Biochemist: The target is an acyl carrier protein from Clostridia: MFERTVAILADHFDGDASEITRESALVDDLGLSSLEVITIVSEFESEFDIEVPDRVIPTLRTVGDIVDYLEKNAE

The starting design is a 90-residue minibinder: SLREIRLQYGPHAFLKAVAGLYGYAEANAEEDPQESIQILKNIIAALEEAIKDLKKETTMDGKVKKWWLNMYKESLRMTKELLEEIERNN

Co-folded model of the target and the binder:
Amino acid sequence: MFERTVAILADHFDGDASEITRESALVDDLGLSSLEVITIVSEFESEFDIEVPDRVIPTLRTVGDIVDYLEKNAE
Amino acid sequence: SLREIRLQYGPHAFLKAVAGLYGYAEANAEEDPQESIQILKNIIAALEEAIKDLKKETTMDGKVKKWWLNMYKESLRMTKELLEEIERNN
């Protein structure tokens, strides 16, 4: 799951994707804009055929938060 | 319209549409800057209305509301900066 998550993030991250960890914050560490965060959530929804509720999106601060959500909800 | 998407489908769908139009306006700016300017002005109006409506929201969890409000405000700032850049160059 982590590797698939990083693959999607790598399309939007201008740095070295090998530096991405579970602790990497989407905004504070990876420098993603507000619109990039929204786009990335939508790409996860399409890739894993899920819907992320609007109340849940704010809880997805780090890469690890995304991975944990996907492992719980996409399988 | 952006307003209809927001009212029918909520903040995630709304900002997804905004992101698409923002990206198109940015990429199109050299070929047709006036089209890009109009798109960005439409985004700005939609975000300003969205912020006004969200501030009046009383049924949403306060932390969730604050997070989405920050997202709208940052998107508005980005859109205004891109509009200024295109207008300055044209």

Where do they meet?

Structural biologist: On a mostly helical patch of the target, where hydrophobic Leu35, Ile38, Val41, Ile57 and Pro58 lie among Ser33, Ser34, Ser42 and the acidic Glu45 and Asp54. The binder covers it with helices 2 and 4. All structures and binding outcomes here are model predictions, not measurements.

Biochemist: The first trial is H12Y, in helix 2. What happens?

Structural biologist: It scores above the start and becomes the baseline. His12 packs against the target's Ile38 and Ile57 and hydrogen-bonds to Ser42. Tyrosine keeps that packing, extends it to Val41 and Glu45, and hydrogen-bonds to Glu45 and the Ser42 backbone. The larger ring probably fills the site better.

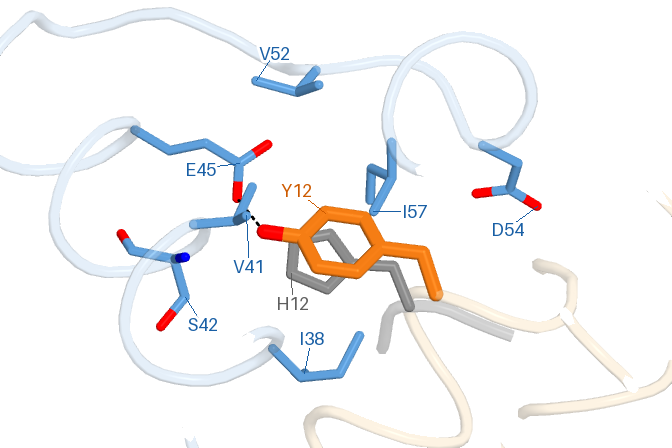
H12Y near target Ile38, Val41, Glu45 and Ile57, with the old side chain gray, the new one orange and target residues blue. Dashes in these pictures mark polar contacts in a single prediction; the text goes by what most predictions agree on, which may be fewer bonds.

Biochemist: What about Y12Q/M71Q, one substitution in each contact helix?

Structural biologist: The modelled interaction gets much weaker. Gln12 still reaches the target's Glu45 and Ile57 but lets go of Ile38, Val41 and Ser42. Gln71 gains a hydrogen bond to target Ser34 but loses methionine's contact with Ile38. Both give up hydrophobic packing, and their shares of the loss can't be separated.

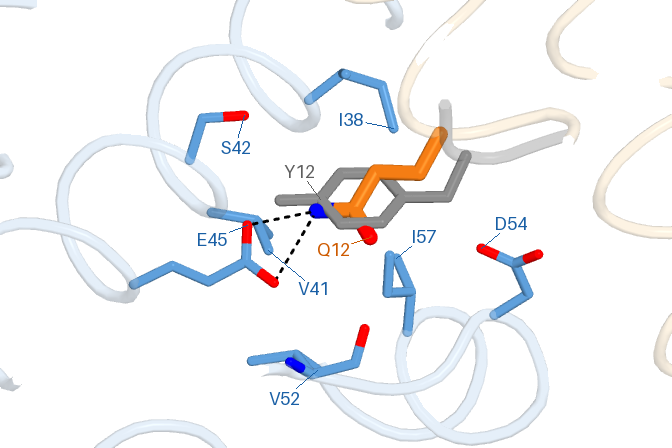
Y12Q with target Ile38, Val41, Glu45 and Ile57.

Biochemist: And K16E, a charge reversal in helix 2?

Structural biologist: That scores below the baseline. Lys16 lies against the target's Ile38 and Ser42 and forms a salt bridge with Glu45. Glutamate hydrogen-bonds to Ser42, but leaves Ile38 and puts a negative charge beside Glu45, likely turning attraction into repulsion.

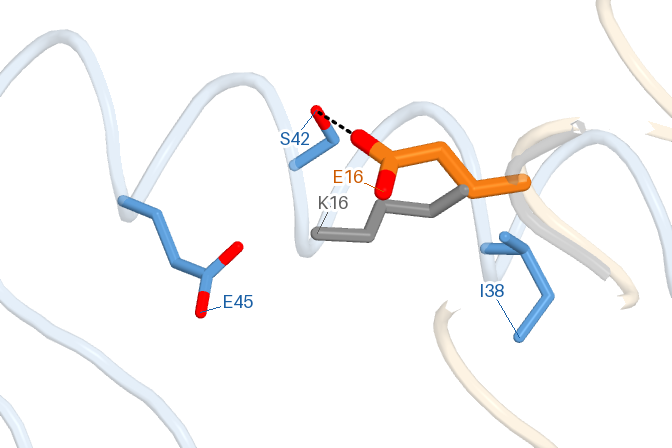
K16E with target Ile38, Ser42 and Glu45.

Biochemist: How does Y9L/Y12I fare?

Structural biologist: It falls far below the baseline. Tyr9, in helix 1, only grazes target Asp54, and leucine makes no lasting contact. Ile12 retains just the target's Ile57, and the binder's Lys16 loses its salt bridge. Position 12 is the likelier cause, since a short, branched side chain can hardly span what the ring covers.

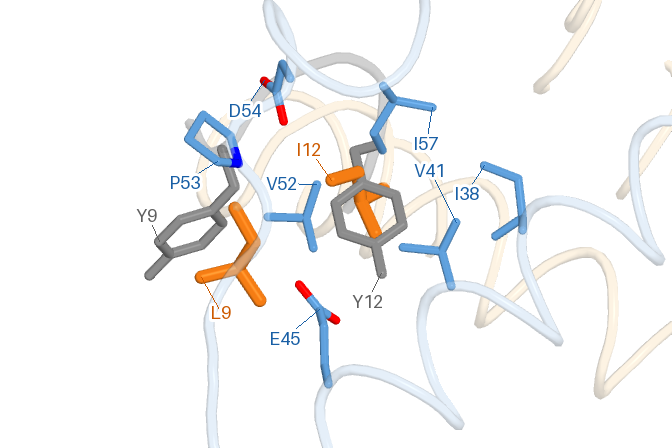
Y9L/Y12I with target Ile38, Glu45, Asp54 and Ile57.

Biochemist: What does W67Y/E81D do in helix 4?

Structural biologist: The modelled interaction gets stronger, and both substitutions join H12Y in the baseline. Tyr67 rests on the target's Ile57 and Pro58, as tryptophan does, while position 81 has no stable target contact either way. The binder's Glu74 gains a hydrogen bond to the backbone of target Ser34. The contacts don't clearly explain the gain or assign it to either substitution.

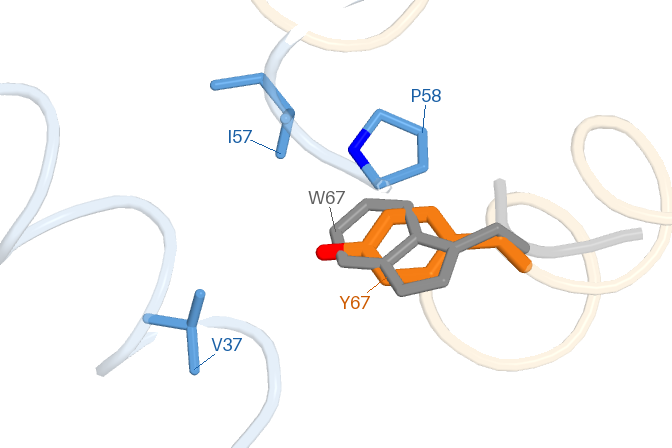
W67Y with target Val37, Ile57 and Pro58.

Biochemist: And S75E, in the same helix?

Structural biologist: It scores far below the baseline. Ser75 hydrogen-bonds to target Ser34 through both side chain and backbone. Glutamate loses those bonds, and although it still touches target Leu35, the binder's Val18 and Met78 no longer do. The spot seems too tight for a long, charged side chain.

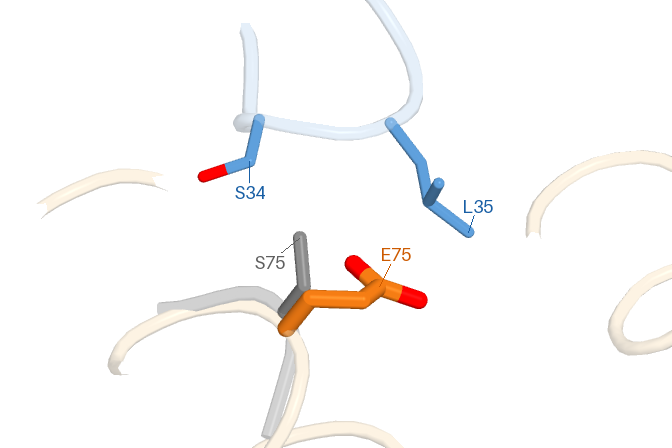
S75E with target Ser34 and Leu35.

Biochemist: What comes of Y12R/K16H?

Structural biologist: A much weaker modelled interaction. Arg12 forms a salt bridge with the target's Glu45, hydrogen-bonds to the Val52 backbone and keeps Ile38 and Ile57, but loses tyrosine's packing on Val41, Glu45 and Asp54. His16 keeps lysine's packing without its salt bridge. Moving the positive charge apparently can't make up for what the pair gives away.

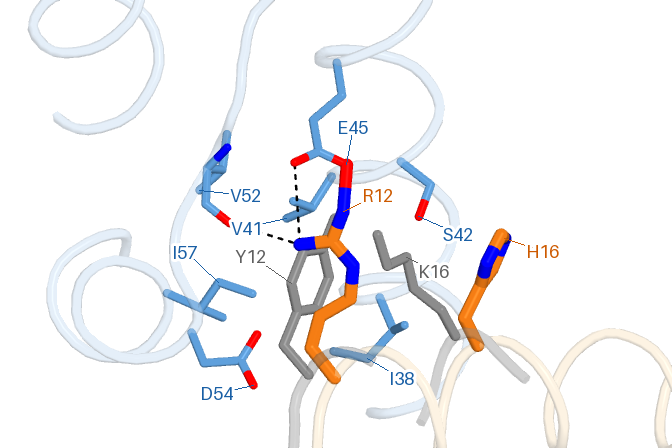
Y12R/K16H with target Ile38, Val41, Glu45 and Val52.

Biochemist: Y12F removes just the hydroxyl. How does it compare?

Structural biologist: It scores about level, and Tyr12 stays. Phenylalanine still packs against the target's Ile38, Val41, Glu45 and Ile57. The hydrogen bonds to Glu45 and Ser42 disappear, while its backbone makes one to Asp54. This suggests that the ring matters more than the hydroxyl.

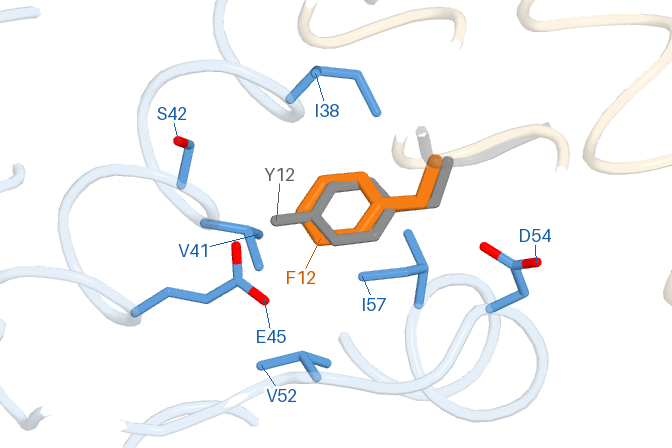
Y12F with target Ile38, Val41, Glu45 and Ile57.

Biochemist: What about Y22Q, further along helix 2?

Structural biologist: The modelled interaction weakens sharply. Tyr22 packs against target Leu35, which glutamine hardly reaches. The binder's Ser75 also loses a hydrogen bond to target Ser34, while Glu74 gains one. A flexible amide is probably a poor cover for that leucine.

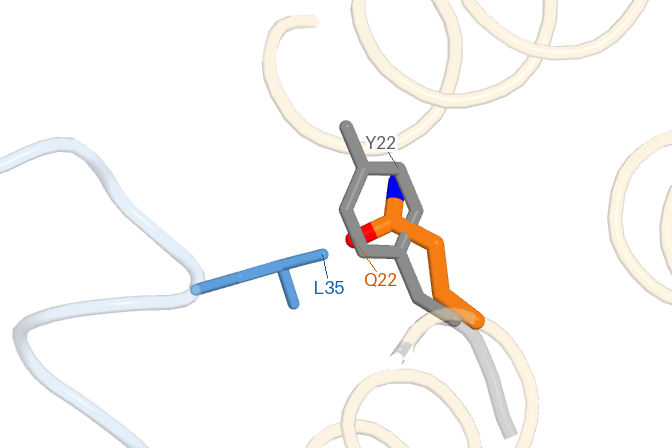
Y22Q with target Leu35.

Biochemist: And M71R, in helix 4?

Structural biologist: It comes in below the baseline. Met71 touches the target's Ser34 and Ile38. Arginine, like the earlier glutamine, hydrogen-bonds to Ser34 but leaves Ile38, and the binder's Ser75 loses a bond to Ser34 as Glu74 gains one. Nonpolar contact with Ile38 seems worth more than the new polar bonds.

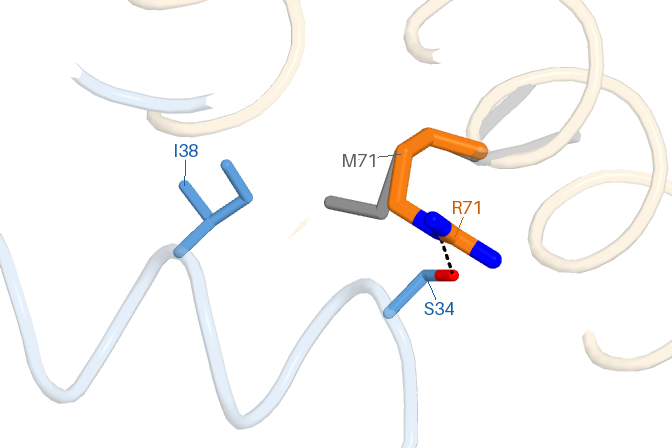
M71R with target Ser34 and Ile38.

Biochemist: How does Y67M/E74S turn out?

Structural biologist: It scores well below the baseline. Met67 keeps target Pro58 but loses Ile57. Glu74 packs on the target's Ser33 and Ser34 and bonds to the Ser34 backbone, whereas serine merely brushes Ser34. The binder's Trp68 also loses target Ile38, and Ser75 loses a hydrogen bond. Helix 4 appears to loosen, through either substitution or both.

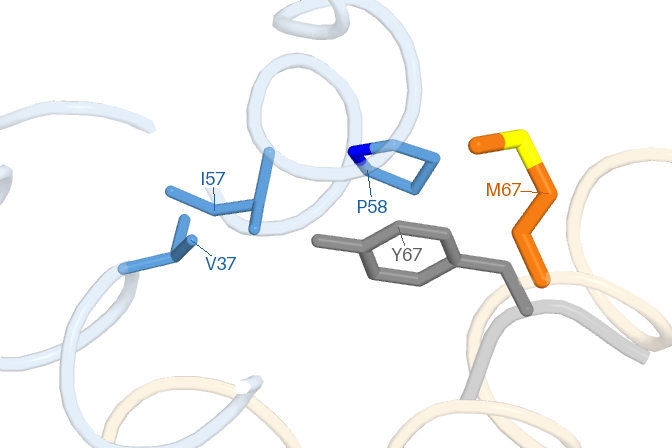
Y67M with target Val37, Ile57 and Pro58.

Biochemist: What happens with L15F/K16E, neighbours in helix 2?

Structural biologist: The modelled interaction gets far weaker. Phe15 adds target Leu35 to leucine's contact with Ile38, but the binder's Val18 loses Leu35. Glu16 again sits near target Glu45, now without lysine's packing or any hydrogen bond. K16E alone costs less, so the bulky ring may add to the loss, though that comparison comes from an earlier baseline.

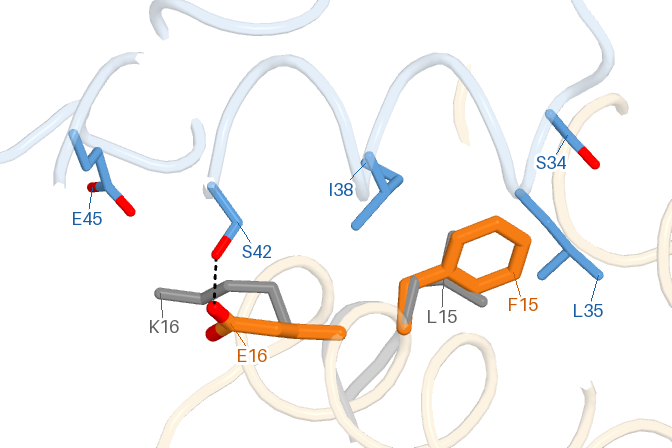
L15F/K16E with target Leu35, Ile38 and Glu45.

Biochemist: And E57D, in a binder loop?

Structural biologist: The score is essentially unchanged, and the baseline stands. Neither acid makes a lasting target contact, so shortening the side chain probably leaves the interface alone.

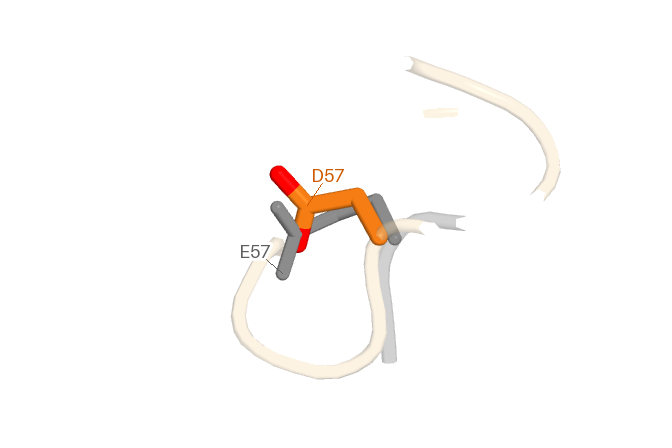
E57D, with no target residue near enough to show.

Biochemist: What does V18I do in helix 2?

Structural biologist: It scores about the same and isn't kept. Valine and isoleucine both pack against target Leu35, and the extra carbon finds no new partner.

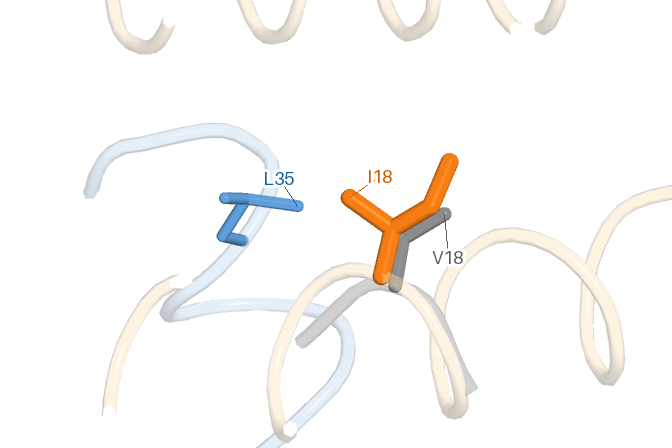
V18I with target Leu35.

Biochemist: How about Y67K/S75E?

Structural biologist: That lands far below the baseline. Lys67 touches target Pro58 and bonds to its backbone but loses Ile57, while the binder's Trp68 loses target Ile38. Glu75 again forfeits serine's bonds to target Ser34. S75E alone causes a large drop, so the lysine's own effect is unclear.

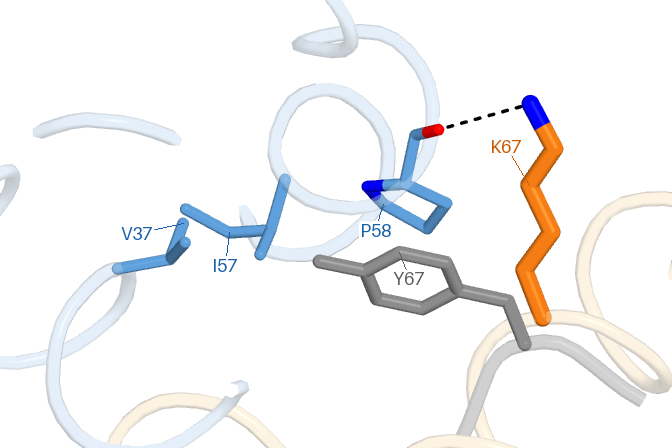
Y67K with target Val37, Ile57 and Pro58.

Biochemist: And K55E, in helix 3?

Structural biologist: The modelled interaction holds steady, and Lys55 stays. Neither residue stably contacts the target, which likely explains why this charge reversal matters so little.

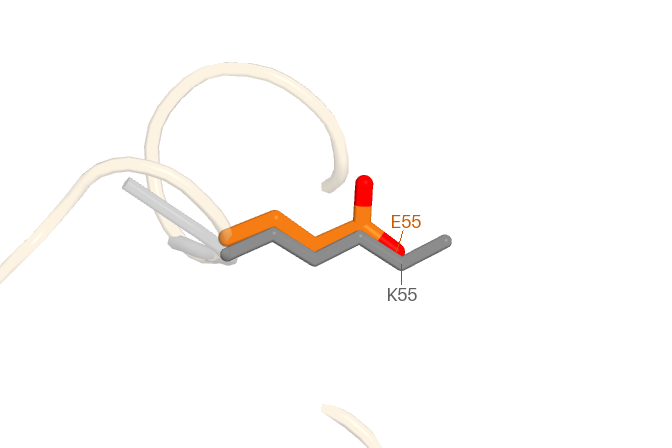
K55E, with no target residue in drawing range.

Biochemist: Which design comes out best overall?

Structural biologist: The one carrying H12Y/W67Y/E81D, which scores far above the start and has a confidently predicted interface: SLREIRLQYGPYAFLKAVAGLYGYAEANAEEDPQESIQILKNIIAALEEAIKDLKKETTMDGKVKKYWLNMYKESLRMTKDLLEEIERNN

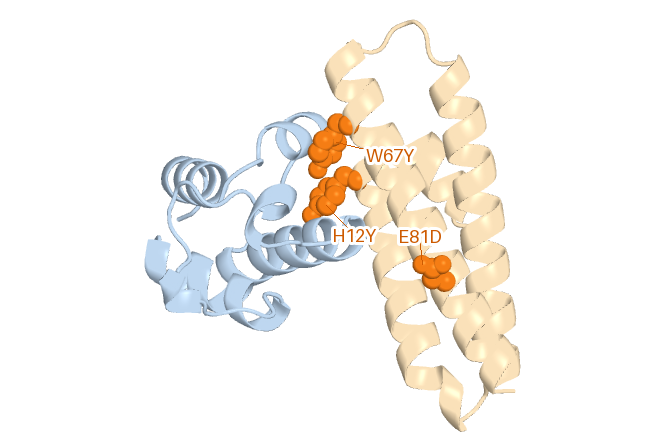
The final complex, with the target pale blue, the binder pale orange and side chains that differ from the start as orange spheres.

Biochemist: So what does this target want from a binder?

Structural biologist: The predictions favor broad hydrophobic packing with a few well-placed polar partners. In helix 2, that means tyrosine or phenylalanine at 12 across the target's Ile38, Val41 and Ile57, and lysine at 16 beside its Glu45. Target Leu35 is best covered by tyrosine at 22, with valine or isoleucine at 18.

In helix 4, they favor methionine at 71 against target Ile38 and a small serine at 75 bonding to target Ser34. The best design also has Tyr67 and Trp68 over the target's Ile57 and Pro58, and Glu74 by its Ser34, though none of these is tested alone.

They disfavor an acid at 16, a long charged residue at 75, and polar replacements at 22 or 71 that give up hydrophobic contact, even when a new hydrogen bond appears.